Minibinder design against oxidized purine nucleoside triphosphate hydrolase

The target was oxidized purine nucleoside triphosphate hydrolase, an enzyme that breaks down oxidized nucleotides before they can enter DNA. The site spanned a largely nonpolar helix, the loop leading into it and the edge of a nearby strand.

Target sequence: MASLIRKFYTLTLIRSGNKVLLGFKKRGFGQGKWNAFGGKVEKGESLEEAAIREVHEESGIEIVGGVEKVGELEFTFEGESNLMDVHVFAAKSFKGEPVETEEMRPQWFPIEDLPYSQMWPDDYLWYPIILKGGKFRGAFHFQGHDIILSQKLEEVNEFA

Starting binder, 63 residues: VVLDLDLESLRRRAFELDPELAERQRQRVLELAGDDPARREFLAKMAFFFIVYSPELAEGVLR

Predicted structure:
Amino acid sequence: MASLIRKFYTLTLIRSGNKVLLGFKKRGFGQGKWNAFGGKVEKGESLEEAAIREVHEESGIEIVGGVEKVGELEFTFEGESNLMDVHVFAAKSFKGEPVETEEMRPQWFPIEDLPYSQMWPDDYLWYPIILKGGKFRGAFHFQGHDIILSQKLEEVNEFA
Amino acid sequence: VVLDLDLESLRRRAFELDPELAERQRQRVLELAGDDPARREFLAKMAFFFIVYSPELAEGVLR
């Protein structure tokens, strides 16, 4: 059995009233899908620092007041040895207007009309949990980017 | 709480809860997925999942 190499990532939701800000990934990992903003945690960076940096880099939005952890995801991919340990956050507040970058085209979506069929195939399973104020832990094993081979999802009250 | 994520279980429960909407969503899946079996499975699971766990959003999820 191949051993897994755990790597840490952030994914941060930006919400304004009844809308969520998503970005269309124009190139690279996840190209062609709408997603929240995030990426790999860099050396010397806390999870909160990474979340704030990635949101700013990908959307131009400045998070203020910090982030709240709302979920945790483990992704593994058939034939690959990395485990993506994704910490999911919600921004408490923010400043600025979203701007398009070379990587992402931001757009606001009503929470009742999210483009789930054009998002990663696990998202529809857990977005409703966090949009109602809940928290979750999930694990998904993929074949490629579009097929979930196995999955586990639970609603939780706390992490750790 | 661990959620039930099994397609056959979700399909059965969705048809028990709202048979008319479940059948409409089944047909919509066939229209959207064409001859892509993996796409068909994903859309079907999503449609039935919403009928079971978030019925207020279920009708619009495949528009």
């Amino acid at each position: 059995m191949a051993s897994l190499i755990r790597k840490f990532y952030t994914l941060t939701l930006i919400r304004s009233g009844n809308k969520v800000l998503l970005g269309f990934k124009k190139r690279g990992f996840g190209q062609g899908k709408w997603n929240a903003f995030g990426g790999k945690v860099e050396k010397g960076e806390s999870l909160e620092e990474a979340a704030i940096r990635e949101v700013h880099e990908e959307s131009g939005i400045e998070i203020v007041g910090g982030v709240e952890k709302v979920g945790e995801l483990e992704f593994t991919f058939e034939g690959e040895s990395n485990l993506m340990d994704v910490h999911v956050f919600a921004a408490k507040s923010f400043k600025g207007e979203p701007v398009e970058t070379e990587e992402m085209r931001p757009q606001w979506f009503p929470i009742e009309d999210l483009p789930y069929s054009q998002m990663w195939p696990d998202d529809y399973l857990w977005y409703p949990i966090i949009l109602k104020g809940g928290k979750f832990r999930g694990a998904f094993h993929f074949q490629g980017h579009d097929i979930i081979l196995s999955q586990k999802l639970e609603e939780v009250n706390e992490f750790a | 709480v661990v959620l039930d994520l099994d397609l056959e279980s979700l399909r059965r429960r969705a048809f028990e809860l709202d048979p008319e909407l479940a059948e409409r969503q089944r047909q919509r899946v066939l229209e959207l997925a064409g001859d892509d079996p993996a796409r068909r499975e994903f859309l079907a699971k999503m449609a039935f999942f919403f009928i079971v766990y978030s019925p207020e959003l279920a009708e619009g999820v495949l528009r």

All structures and binding outcomes here came from computation, and none from experiment.

At the start, the binder's N-terminal tail ran along the target strand, making backbone hydrogen bonds to Leu153 and Glu155. Its third helix laid Phe42, Met46, Phe49 and Phe50 around the target's Tyr124. Each mutant was made from the running best, and every substitution was in the binder.

1. The first mutant had isoleucine in place of Lys45 and valine in place of Ser54. The lysine had hydrogen-bonded to the target's Gln151, and the serine, in the loop after the third helix, had grazed its Pro128. The prediction was essentially unchanged, and the starting design stayed. Ile45 only brushed target Tyr124, while Val54 settled against Pro128. A lost hydrogen bond and added packing may have offset each other.

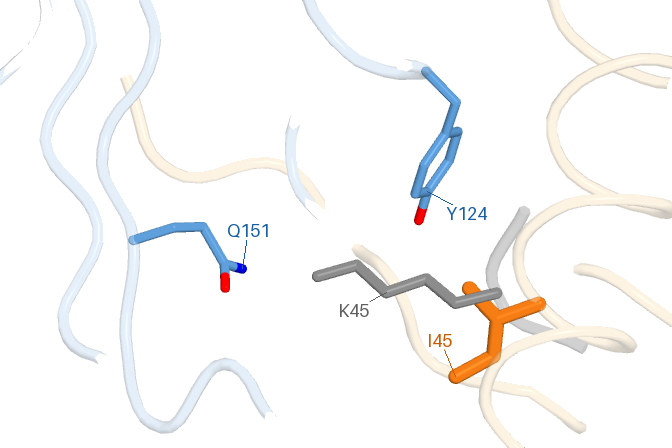
Isoleucine in place of Lys45 near target Tyr124 and Gln151, with the old side chain gray, the new one orange and target residues blue. Dashes in these pictures mark polar contacts in a single prediction; the text goes by what most predictions agree on, which may be fewer bonds.

2. Asparagine went in place of Phe42, whose ring had rested on the target's Ser117, Pro121 and Tyr124. The modelled interface deteriorated. Asn42 made a hydrogen bond to the backbone of target Asp146 but gave up the ring's packing, which was probably worth more on this surface.

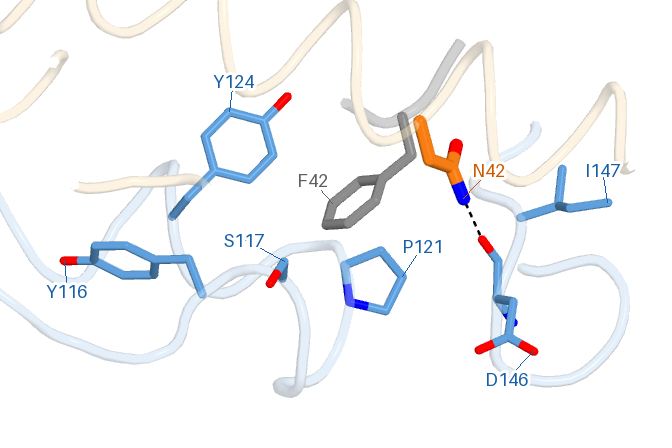
Asparagine in place of Phe42, with target Tyr116, Ser117, Pro121, Tyr124 and Asp146.

3. The tail received valine in place of both Leu3 and Leu5. Both leucines had lain against target Leu153, with Leu3 also bonding to its backbone and Leu5 touching Gln151. This mutant came out ahead in the prediction and became the running best. Those contacts survived, Val3 added target Glu154 and Val5 added Leu125, while binder Ser54 gained a hydrogen bond to target Lys132. Valine favors an extended backbone, which may suit a tail paired with a strand, though neither substitution could be credited separately.

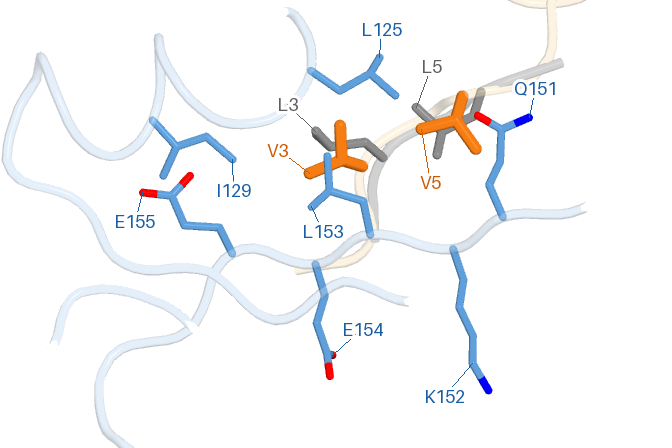
Valine in place of Leu3 and Leu5, with target Leu125, Ile129 and Gln151 through Glu155.

4. Leucine was put in place of both Met46 and Phe50. Each had touched the target's Tyr116 and Tyr124, and Phe50 had also reached Pro128. The pair was predicted to diminish binding sharply. Leu46 still met both tyrosines, but Leu50 found no lasting contact, the binder shifted, and the tail lost its backbone bonds to the strand. Leucine may have been too short at position 50, although either change could have contributed.

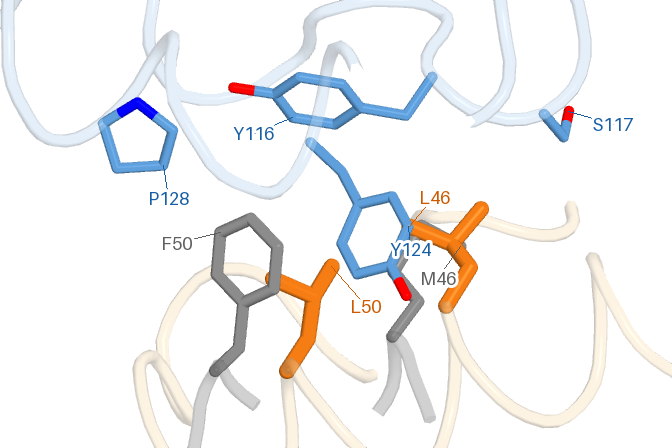
Leucine in place of Met46 and Phe50, with target Tyr116, Ser117, Tyr124 and Pro128.

5. This mutant carried alanine in place of Val5 and valine in place of Phe49. On the target, Val5 had contacted Leu125, Gln151 and Leu153, and Phe49 had covered Tyr124 and Leu125. It was far inferior by the score. Ala5 no longer held on to the target, Val49 kept only Tyr124, and binder Val3 lost its backbone bond. Shrinking both side chains probably left a hollow over Leu125, where tail and helix had converged.

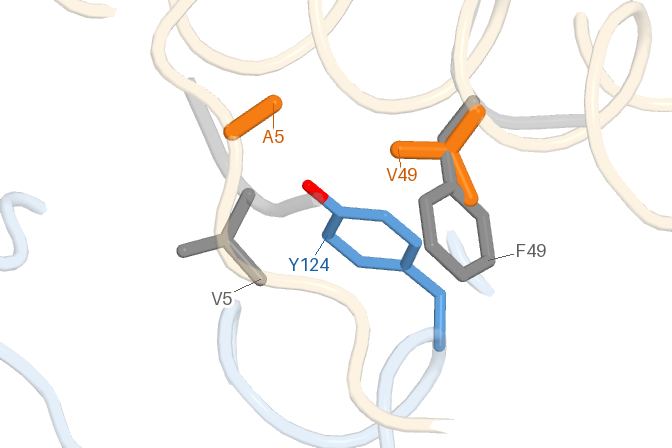
Alanine in place of Val5 and valine in place of Phe49, with target Tyr124 and the old binder overlaid on the new pose.

6. Glutamine was tried in place of Val3, which had touched target Leu153 and Glu154 and paired with the Leu153 backbone. The substitution was expected to reduce affinity. Gln3 merely skimmed target Leu125 and Leu153, the tail's backbone bonds disappeared, and binder Val5 lost packing too. A flexible polar side chain seemed less able to hold the tail against the strand.

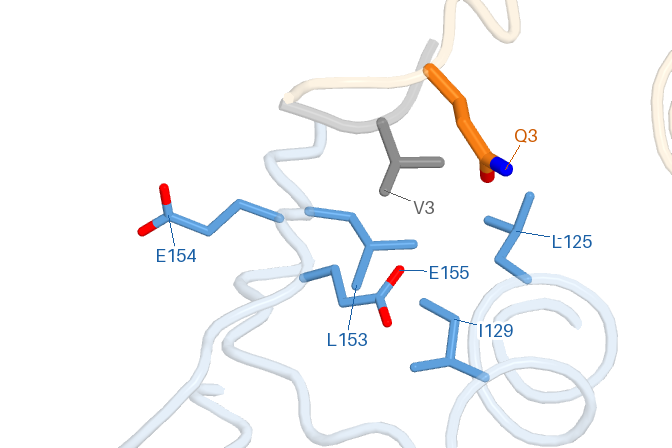
Glutamine in place of Val3, with target Leu125, Ile129, Leu153, Glu154 and Glu155.

7. Valine went in place of Phe42, the third-helix ring lying over target Ser117, Pro121 and Tyr124. The modelled interface deteriorated severely. Val42 made only glancing contact with target Pro121 and Asp146, and the tail's backbone pairing was lost as well. Together with the asparagine mutant, this suggested that the position needed bulk and reach as well as nonpolar character.

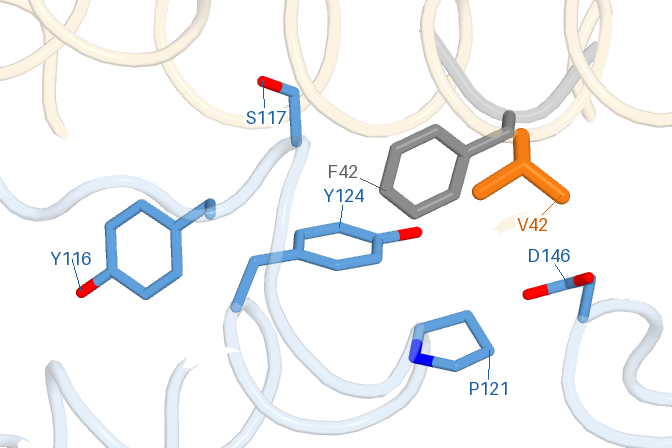
Valine in place of Phe42, with target Tyr116, Ser117, Pro121, Tyr124 and Asp146.

8. The fourth helix received tryptophan in place of Leu57, which had leaned only on the target's Glu112. Predicted to boost binding, the substitution joined the running best. Trp57 kept Glu112 and extended to target Ile111, Pro128, Leu131 and Lys132. The broad indole ring apparently filled a space between the target's loop and helix, covering nonpolar surface that leucine had left open.

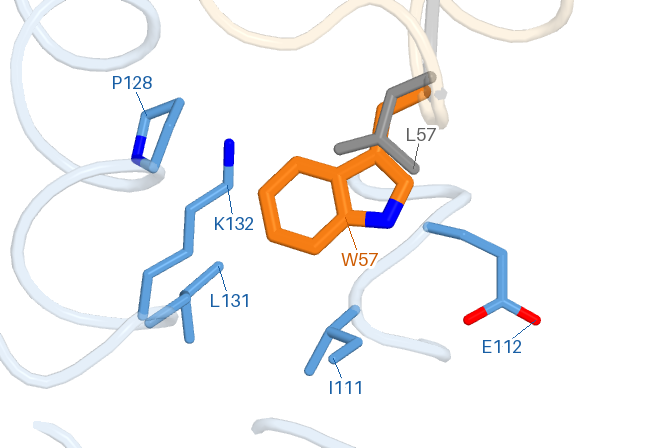
Tryptophan in place of Leu57, with target Ile111, Glu112, Pro128, Leu131 and Lys132.

9. Alanine was put in place of Ser54, the loop residue that had been hydrogen-bonding to target Lys132. The modelled interface improved, and this mutant became the running best. Ala54 touched target Pro128 and Lys132 only lightly, so the contacts did not explain the gain. An exposed hydrogen bond competes with water and may have been worth little, while alanine may have suited the local backbone.

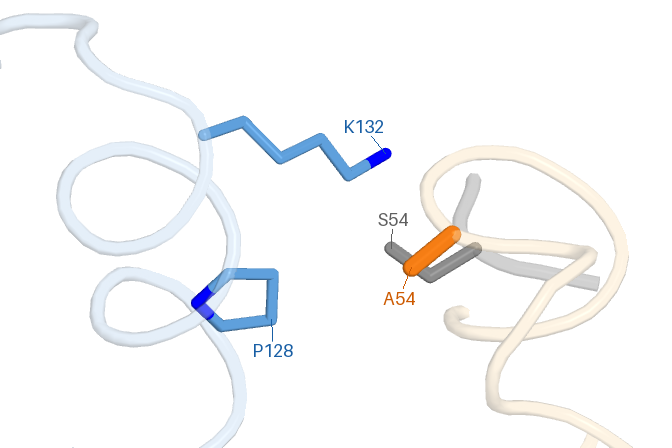
Alanine in place of Ser54, with target Pro128 and Lys132.

10. The next mutant had tyrosine in place of Met46, which had nestled against the target's Tyr116 and Tyr124. It came out far behind in the prediction. Tyr46 touched the same residues, leaving no obvious cause among the contacts. Possibly a rigid ring with a hydroxyl fitted poorly where flexible methionine could adapt.

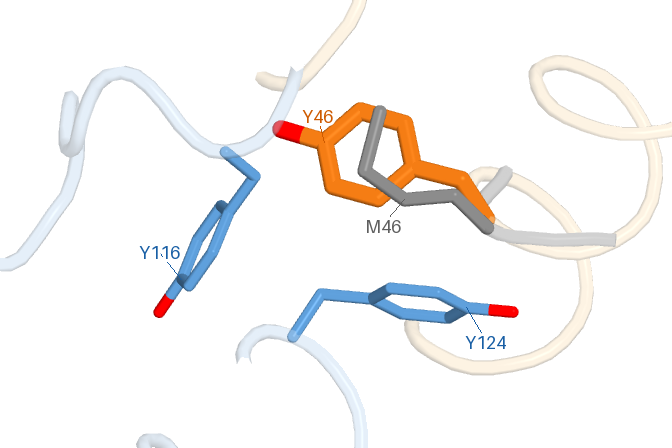
Tyrosine in place of Met46, with target Tyr116 and Tyr124.

11. Isoleucine went in place of Phe49, which had spanned target Tyr124 and Leu125. By the score, the result was inferior. Ile49 held only Leu125, and neighboring contacts rearranged: binder Lys45 traded its bond to Gln151 for contact with Tyr124, while binder Phe50 left Tyr124 and reached target Leu131. Like valine earlier, a shorter branched side chain appeared unable to cover what the ring had.

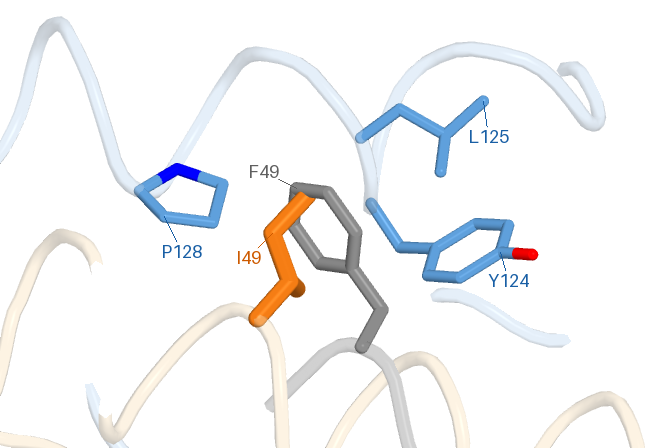
Isoleucine in place of Phe49, with target Tyr124, Leu125 and Pro128.

12. Phenylalanine was tried in place of Val3, the tail residue beside target Leu153 and Glu154. This change was predicted to diminish binding. Phe3 preserved the backbone bond and lay against target Ile129, Leu153 and Glu155, but binder Val5 came away from Leu125 and Leu153. The larger ring seemed to win its contacts at its neighbor's expense.

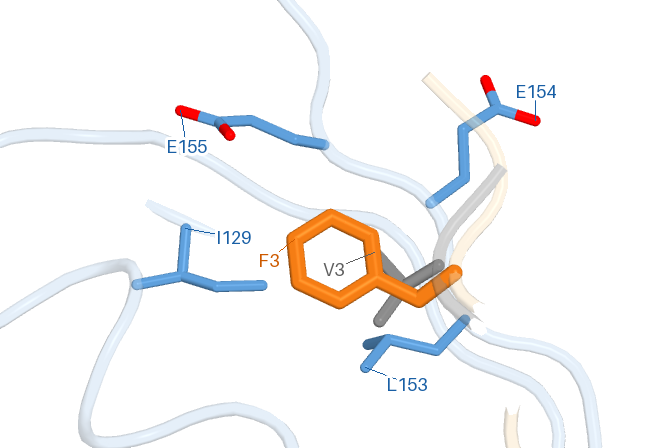
Phenylalanine in place of Val3, with target Ile129, Leu153, Glu154 and Glu155.

13. This mutant combined leucine in place of Phe50 with aspartate in place of Ala54. On the target, Phe50 had pressed against Tyr116, Tyr124 and Pro128, while Ala54 had brushed Pro128 and Lys132. The combination was expected to reduce affinity greatly. Asp54 met Pro128 and formed a salt bridge with Lys132, but Leu50 scarcely reached Tyr124 and Pro128. Lost packing at position 50 was a plausible cause, as in mutant 4, though a cost from aspartate could not be excluded.

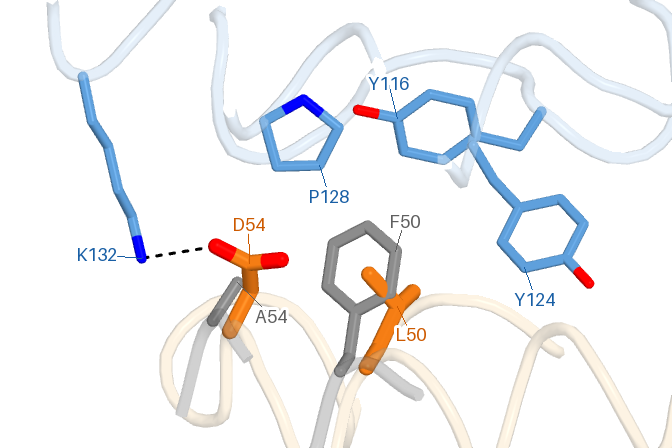
Leucine in place of Phe50 and aspartate in place of Ala54, with target Tyr116, Tyr124, Pro128 and Lys132.

14. The second helix received phenylalanine in place of Ala22, which had made no persistent contact with the target. The mutant came out about level in the prediction and was not kept. Phe22 did not engage the target either, presumably because it sat outside the interface.

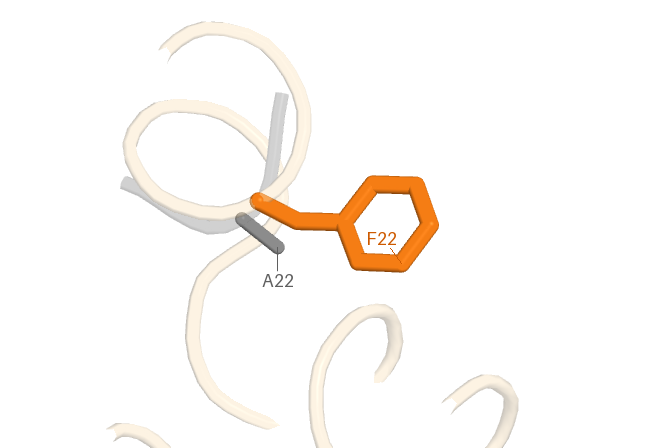
Phenylalanine in place of Ala22, with no target residue near enough to draw.

15. Tryptophan went in place of Phe50, whose ring had sat among the target's Tyr116, Tyr124 and Pro128. The score rated this mutant far inferior. Trp50 retained Tyr116 and Pro128 but exchanged packing against Tyr124 for a hydrogen bond to its backbone, and binder Trp57 lost Pro128. The two indoles may have crowded each other over the same patch.

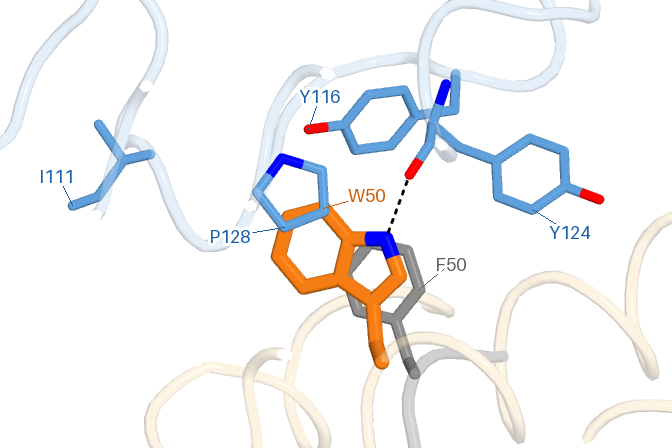
Tryptophan in place of Phe50, with target Ile111, Tyr116, Tyr124 and Pro128.

16. Methionine was put in place of Phe50, again removing the ring that had contacted target Tyr116, Tyr124 and Pro128. Predicted binding hardly changed, and the running best kept phenylalanine. Met50 reached the same residues, and binder Ala54 settled onto Pro128. Aromaticity therefore seemed dispensable here, provided the side chain could fill the space without crowding it.

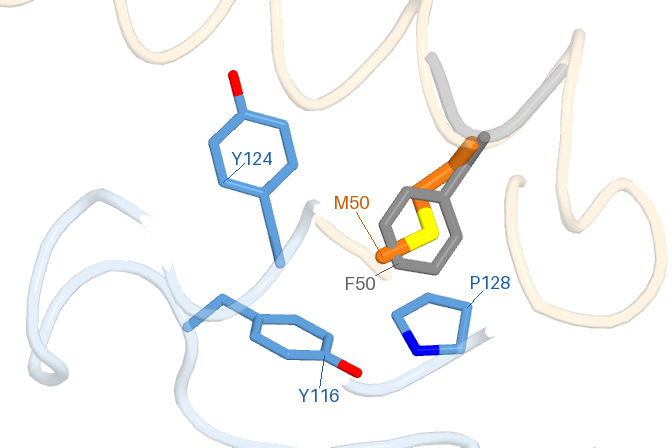
Methionine in place of Phe50, with target Tyr116, Tyr124 and Pro128.

The best design overall was mutant 9, with valine in place of Leu3 and Leu5, alanine in place of Ser54 and tryptophan in place of Leu57. It came out far ahead of the start, and its interface was predicted with confidence.

Final sequence: VVVDVDLESLRRRAFELDPELAERQRQRVLELAGDDPARREFLAKMAFFFIVYAPEWAEGVLR

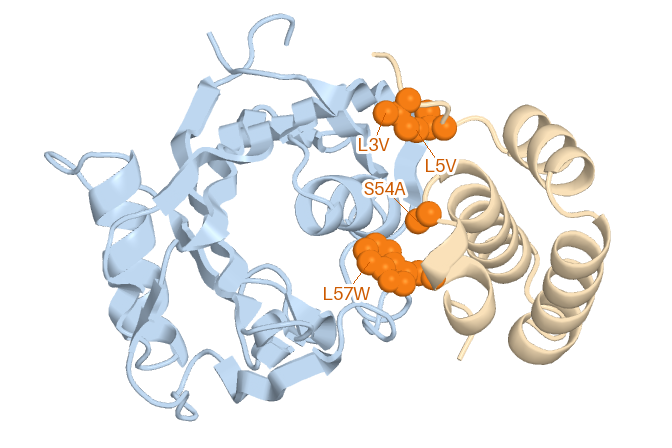
The final complex, with the target pale blue, the binder pale orange and side chains that differ from the start as orange spheres.

The predictions favored a binder whose third helix surrounded the target's Tyr124 with well-fitted nonpolar side chains: phenylalanine at 42 and 49, methionine at 46, and phenylalanine or methionine at 50. They also favored tryptophan at 57, bridging the target's loop and helix, and a small alanine at 54. In the tail, compact valines at 3 and 5 did best, alongside backbone pairing with target Leu153 and Glu155. Polar contacts bordered this core, from binder Lys45 to target Gln151, Glu56 to Lys132 and Arg63 to Asp113, but their worth was not tested in isolation.

The predictions disfavored smaller side chains at binder positions 42 and 49, tyrosine at 46, tryptophan at 50, and glutamine or phenylalanine at 3. Leucine at 50 was also suspect, although it appeared only alongside other substitutions. Where a mutant gave up core packing and gained a hydrogen bond or salt bridge, the prediction preferred the design that kept the packing.